Target, a DUF1918 domain-containing protein from Actinomycetes: MRAIVGDQLVQHGRVVGQHDQVSVVVEVMGTEGNPPYRVRFPDGHEAVMSPGPDCQIKHGDERQH

Starting minibinder: SLSEKEIDKYSRLTINKLIDIASKNPNLKKYVKKLKKIKKIAETSEKGKKYKKFLASIYEAQGLEIDEERAENIIKGLQYQFGLNL

This is the structural model for those sequences.
């Protein structure tokens, strides 16, 4: 998994009907775009994440306004 | 890539540092007991291997230069990624 600052991490809901959880990469802590990442959630909370293959990355050019 | 021996060593250093920081900061003291449980699970079980890999990756990226804000962010990462009630 490789990300840059500004990319979105999308974590799909665990149960049917749950909305995806989205966060934005604000720091790449690993080398060459690799995790860990510091991310920011919509409510402003930040976390350090090392997401697995069940997490999708959306690059800035794929985001809708 | 880290060897199993490096993963064990680095994870222990990281979790011990997190416990130390949490013990010294009023906003983070609520995590001390649960961090100690995570440390024990990491040392004793297959479930703990993923905790060790996460903690070791923190050490690999930044060593032990962990301030209070970073420590909280790492603790929240444990909650979000592993479904832990911390």
């Amino acid at each position: 998994m490789r990300a840059i600052v500004g990319d979105q991490l999308v974590q799909h809901g665990r149960v049917v009907g749950q909305h995806d959880q989205v966060s934005v990469v604000v720091e790449v802590m690993g080398t060459e775009g690799n995790p860990p990442y510091r991310v920011r959630f919509p409510d402003g909370h930040e976390a350090v994440m090392s997401p697995g293959p069940d997490c999708q990355i959306k690059h800035g050019d794929e985001r809708q306004h | 890539s880290l060897s199993e021996k490096e993963i064990d060593k680095y994870s222990r250093l990281t979790i011990n540092k997190l416990i130390d920081i949490a013990s010294k900061n009023p906003n983070l003291k609520k995590y001390v007991k649960k961090l100690k449980k995570i440390k024990k699970i990491a040392e004793t079980s297959e479930k703990g291997k993923k905790y060790k890999k996460f903690l070791a990756s923190i050490y690999e990226a930044q060593g032990l230069e962990i301030d209070e804000e970073r420590a909280e962010n790492i603790i929240k990462g444990l909650q979000y990624q592993f479904g832990l009630n911390l």

All structures and binding outcomes described here were predicted by computation, and none was measured.

## Design 1: Gln81→Trp

Binder Gln81, in helix 4, lay against target Met49 and Ser50 and hydrogen-bonded to the Ser50 backbone. With tryptophan there, predicted affinity was lower, and the starting design remained the current lead.

The indole touched target Ser50 and Pro51, but the hydrogen bond was gone, and neither it nor binder Tyr80 reached target Met49. The new contact probably could not repay those losses.

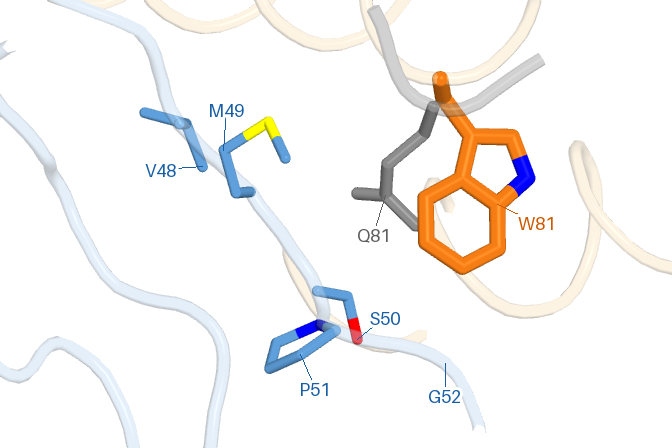
Gln81→Trp beside target Met49, Ser50 and Pro51, with the old side chain in gray, the new one in orange and target residues in blue. The close-ups each come from a single predicted structure, whose polar contacts are dashed; the text goes by what most predictions agree on, which may be fewer bonds.

## Design 2: Ile58→Ser and Asn73→Lys

Binder Ile58, in helix 3, rested on target Pro36. Binder Asn73, in helix 4, touched target Glu46 and Ala47 and shared a backbone-to-backbone hydrogen bond with Val48. The pair of edits ranked far worse than the current lead.

The model could not place this binder reliably. Serine may have removed useful nonpolar surface, or lysine may have fitted poorly against the target strand, but their effects could not be separated.

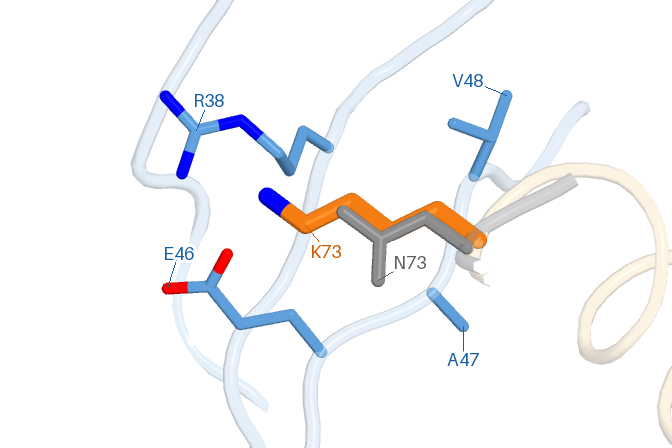
Asn73→Lys, overlaid on the earlier pose, near target Arg38, Glu46, Ala47 and Val48.

## Design 3: Phe54→Ile and Arg70→Asp

Binder Phe54, in helix 3, covered target Val48, Met49 and Ser50. Binder Arg70, in helix 4, formed a salt bridge with target Glu27 and touched Met29, close to the positively charged Arg38. By the model, the edited design was far less likely to bind.

No dependable complex emerged. Aspartate would put a negative charge near target Glu27, and isoleucine lacks the ring's broad face, so either edit could have contributed.

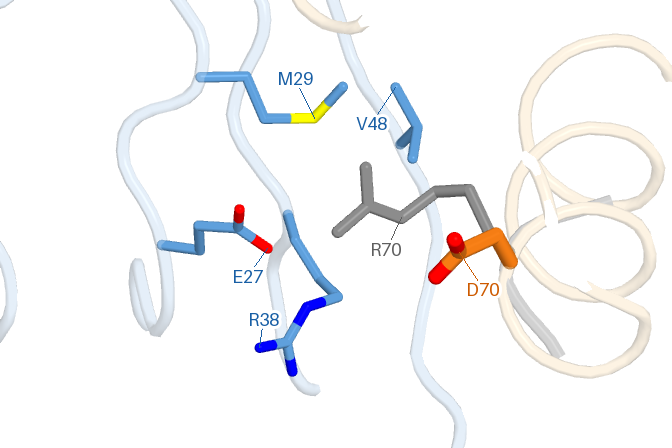
Arg70→Asp, overlaid on the earlier pose, near target Glu27, Met29 and Arg38.

## Design 4: Arg70→Val

This edit changed only binder Arg70, the salt-bridge partner of target Glu27, to a short nonpolar residue. Predicted affinity was far lower.

The binder's position became uncertain. Valine cannot pair with Glu27, which suggested that arginine's reach and charge were worth more than any repulsion from target Arg38 cost.

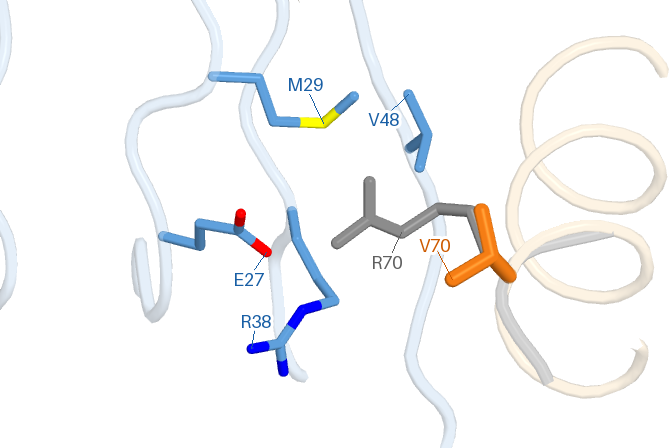
Arg70→Val on the earlier pose, with target Glu27, Met29 and Arg38.

## Design 5: Phe54→Gln

Glutamine replaced the binder ring that lay across target Val48, Met49 and Ser50. The design ranked about the same as the current lead, and the edit was not kept.

Gln54 still touched Ser50 and gained a hydrogen bond to the Val48 backbone, while binder Ile58 shifted from target Pro36 to Val48. The polar bond plausibly made up for the lost aromatic packing.

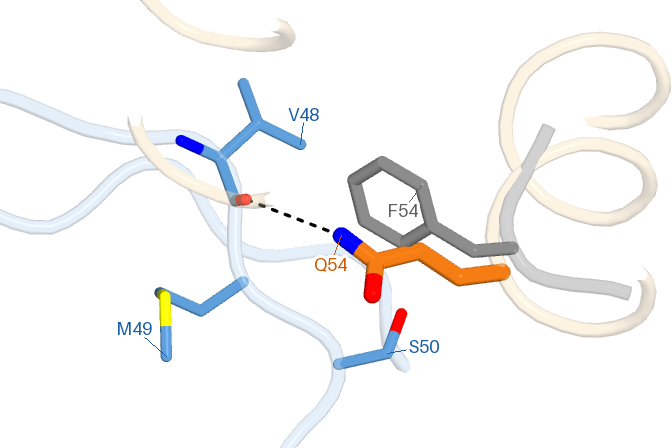
Phe54→Gln beside target Val48, Met49 and Ser50.

## Design 6: Ile58→Phe

Binder Ile58, which met the target loop residue Pro36, was enlarged to phenylalanine. The edit was expected to hurt binding greatly.

The model found no trustworthy arrangement of the two proteins. A rigid ring may have been too bulky for the space between helix 3 and the target.

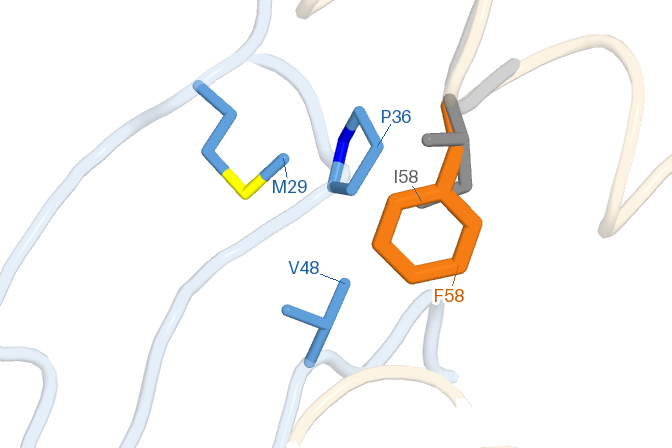
Ile58→Phe, superimposed on the earlier pose, near target Met29, Pro36 and Val48.

## Design 7: Asn73→Gln

Binder Asn73 sat against the target strand from Glu46 to Val48, and glutamine kept its amide while adding one methylene. This design ranked far worse.

There was no reliable pose to inspect. Since the two backbones had been close enough to hydrogen-bond here, even a slightly longer side chain might have disturbed the fit.

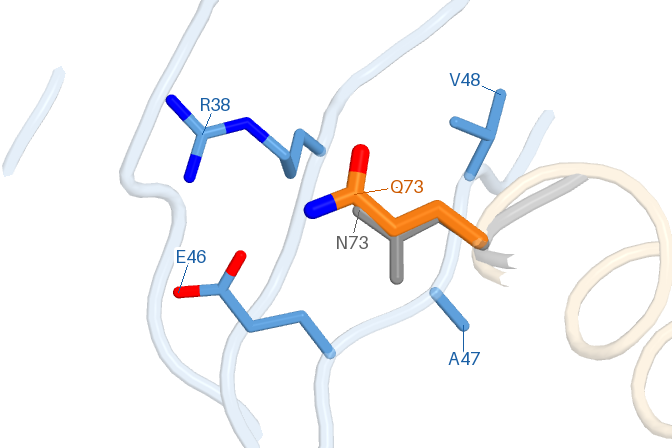
Asn73→Gln on the earlier pose, beside target Glu46, Ala47 and Val48.

## Design 8: Lys76→Tyr

Binder Lys76, in helix 4, touched target Ala47. Predicted affinity was higher with tyrosine, and this design became the current lead.

Tyr76 kept the Ala47 contact and also reached target His45. A flat ring probably covered this stretch of strand better than a flexible lysine did.

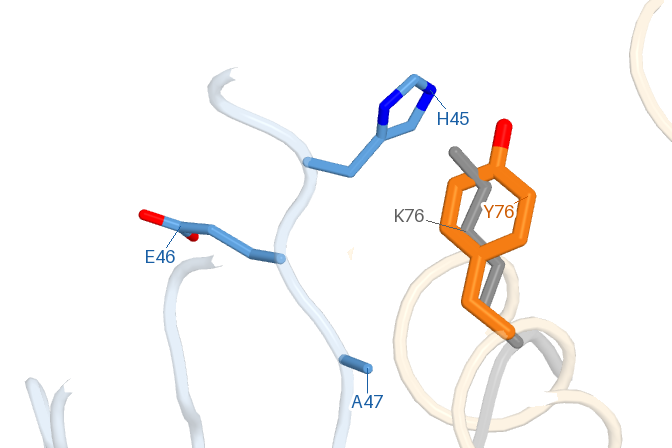
Lys76→Tyr beside target His45, Glu46 and Ala47.

## Design 9: Phe54→Asn

With Tyr76 carried forward, asparagine replaced binder Phe54 over target Val48, Met49 and Ser50. The model judged binding far less likely.

It could not settle on a placement. Because glutamine had been tolerated, polarity alone was an unlikely cause. The shorter asparagine perhaps gave up the ring's packing without reaching the Val48 backbone in return.

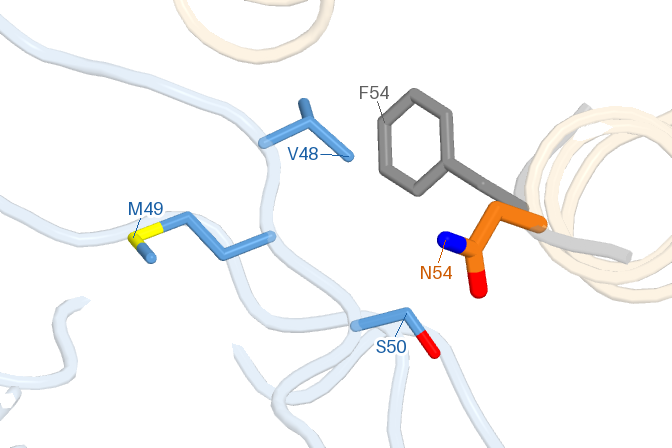
Phe54→Asn, overlaid on the earlier pose, with target Val48, Met49 and Ser50.

## Design 10: Gly77→Phe

Binder Gly77, in helix 4, only grazed target Ala47 and Val48. Putting phenylalanine there made the design rank far worse than the current lead.

The predicted docking was unreliable. Glycine's sparse contacts may have marked a place where the helix passed too close to the target to leave room for a ring.

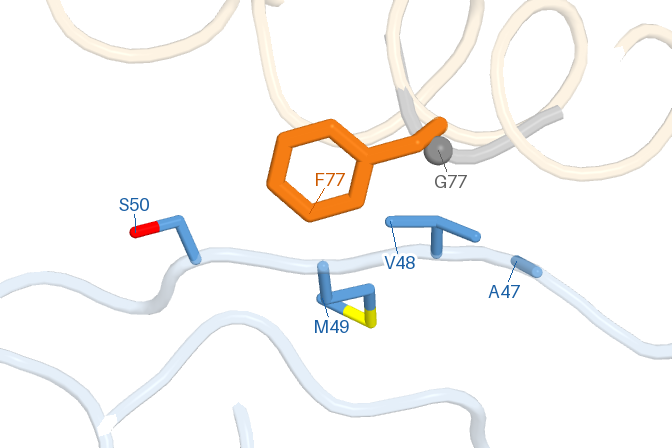
Gly77→Phe, superimposed on the earlier pose, against target residues Ala47 through Ser50.

## Design 11: Arg70→Trp

Tryptophan took the place of binder Arg70, which paired with target Glu27 and leaned on Met29. Predicted affinity came out far lower.

The indole touched target Glu27, Met29, Arg38 and Val48, and binder Gln62 gained contact with Met29, but the salt bridge was lost. Together with the valine result, this suggested that neutral side chains, small or large, could not replace the charge pair.

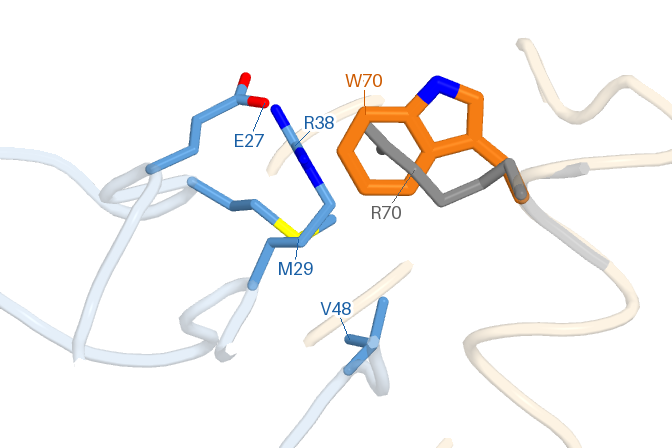
Arg70→Trp among target Glu27, Met29, Arg38 and Val48.

## Design 12: Ser57→Asp

Binder Ser57, in helix 3, lay against target Pro36. The change to aspartate was expected to help, and it joined Tyr76 in the current lead.

Asp57 hydrogen-bonded to target Ser50, while neither it nor binder Ile58 retained the Pro36 contact. The carboxylate, a good acceptor with more reach than serine, apparently gained more at Ser50 than was lost at the proline.

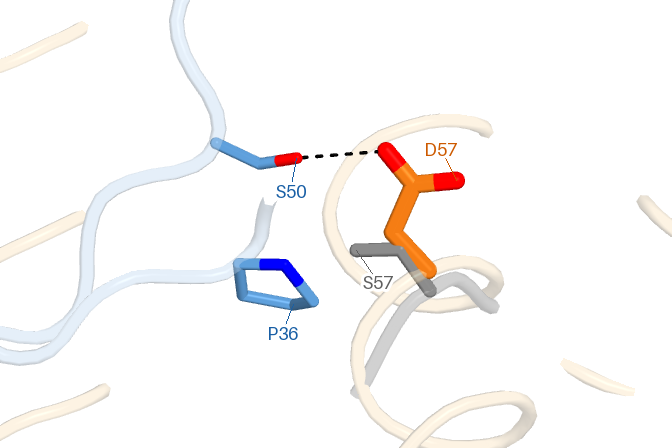
Ser57→Asp with target Pro36 and Ser50.

## Design 13: Phe54→Tyr and Tyr76→Trp

Two binder rings changed together: Phe54, over target Val48, Met49 and Ser50, and Tyr76, over target His45 and Ala47. The design ranked better and became the current lead.

Tyr54 preserved the packing and added a hydrogen bond to the Val48 backbone, while Trp76 touched the same residues as its predecessor. The new bond was a plausible reason, though this design alone could not divide the credit.

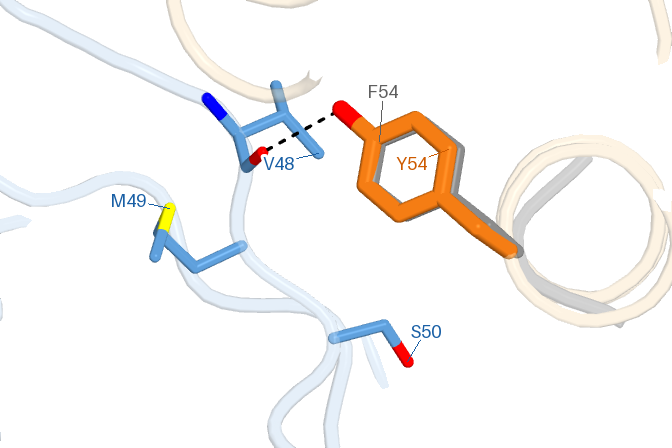
Phe54→Tyr beside target Val48, Met49 and Ser50.

## Design 14: Trp76→Tyr

Binder Trp76, resting on target His45 and Ala47, was returned to tyrosine while Tyr54 stayed. Predicted affinity was essentially unchanged, and the current lead kept Trp76.

Both rings met the same target residues. This pointed to Phe54→Tyr as the main source of the previous gain, probably because tyrosine combined phenylalanine's packing with the kind of backbone bond that glutamine had made.

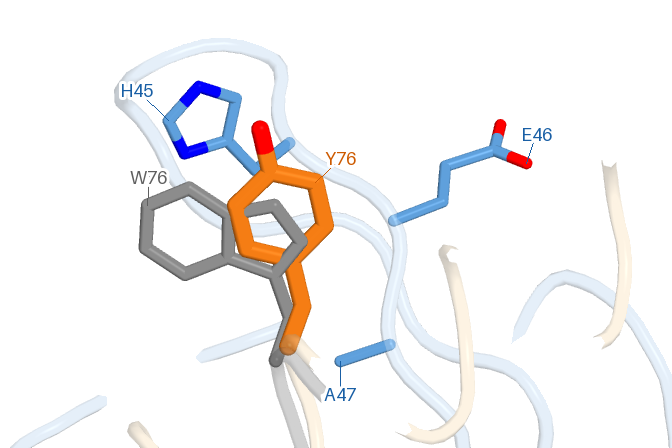
Trp76→Tyr beside target His45, Glu46 and Ala47.

## Design 15: Gly77→Ala

Alanine added a single methyl group at binder Gly77, which lightly brushed target Ala47, Val48 and Met49. By the model, this design was far less likely to bind.

As with phenylalanine, no convincing pose was found. The likeliest reading was that even the smallest side chain prevented helix 4 from closing against the target strand.

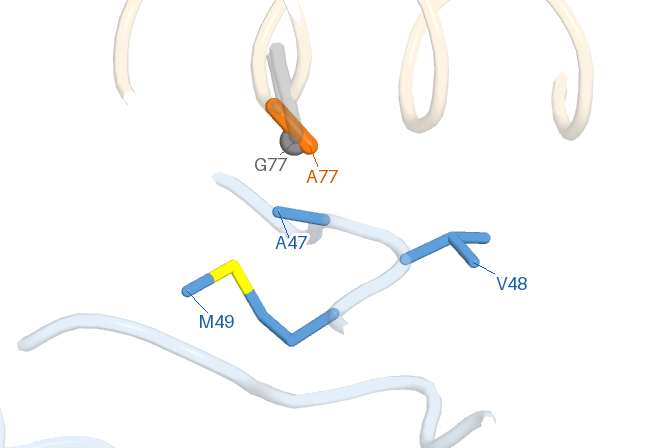
Gly77→Ala on the earlier pose, against target Ala47, Val48 and Met49.

## Design 16: Gln81→Glu

Binder Gln81 touched target Met49 and Ser50 and bonded to the Ser50 backbone. Glutamate, similar in shape but negatively charged, ranked worse and was not kept.

The modelled contacts, including the hydrogen bond, were unchanged and did not explain the result. One possibility was the cost of partly removing a charged group from water.

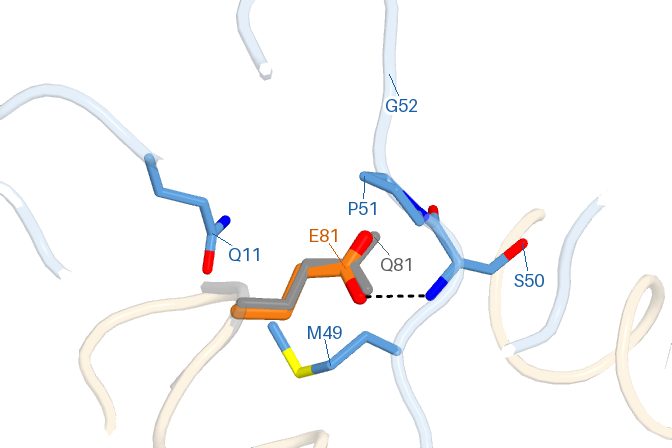
Gln81→Glu near target Gln11, Met49, Ser50 and Pro51.

## Design 17: Ile58→Phe and Gln62→His

In the current lead, binder Ile58 rested on target Val48, and binder Gln62, also in helix 3, just skimmed target Met29. The two edits together lowered predicted affinity and were dropped.

Both new rings lay against Met29. Binder Ala61 lost its own contact with that residue, position 58 left Val48, and binder Asp57 no longer packed against target Ser50. The added bulk may have displaced helix 3, although neither edit was tested alone in this background.

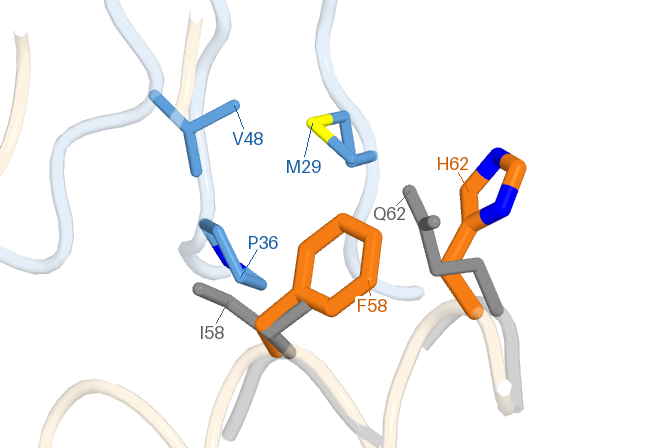
Ile58→Phe and Gln62→His near target Met29, Pro36 and Val48.

## The final design and what the target favors

The best overall was design 13: SLSEKEIDKYSRLTINKLIDIASKNPNLKKYVKKLKKIKKIAETSEKGKKYKKYLADIYEAQGLEIDEERAENIIWGLQYQFGLNL

It carried Phe54→Tyr, Ser57→Asp and Lys76→Trp, ranked far better than the starting design, and had a confidently predicted interface.

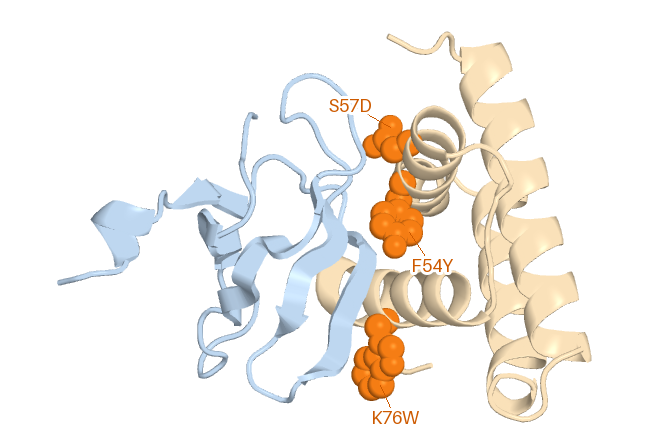
The whole final complex, with the target in pale blue, the binder in pale orange and side chains that differ from the start as orange spheres.

The predictions favored a binder whose helices 3 and 4 fitted closely along the target from His45 to Ser50. On helix 3, they preferred tyrosine at 54, which both packed and bonded to the target Val48 backbone, and aspartate at 57 as a hydrogen-bond partner for target Ser50. Binder Ile58 and Ala61 supplied compact nonpolar contacts, the first with target Val48 and the second with Met29 and Pro36.

On helix 4, the predictions favored arginine at 70 to pair with target Glu27, the short amide of asparagine at 73, and glycine at 77. At 76, tyrosine and tryptophan served about equally over target His45 and Ala47, and at 81 the preference was neutral glutamine bonded to the target Ser50 backbone. Binder Ile74 touched target Val48, and binder Tyr80 lay on target Phe41 and Met49 with hydrogen bonds to Gln11 and Asp43, but neither position was edited, so their importance remained untested.

By the model, the edits to avoid were removing the positive charge at 70, lengthening 73, adding a side chain at 77, shortening 54 to asparagine, placing phenylalanine at 58, and putting tryptophan or glutamate at 81. Larger side chains were expected to help where they extended the interface while leaving its salt bridge, hydrogen bonds and close backbone approach intact.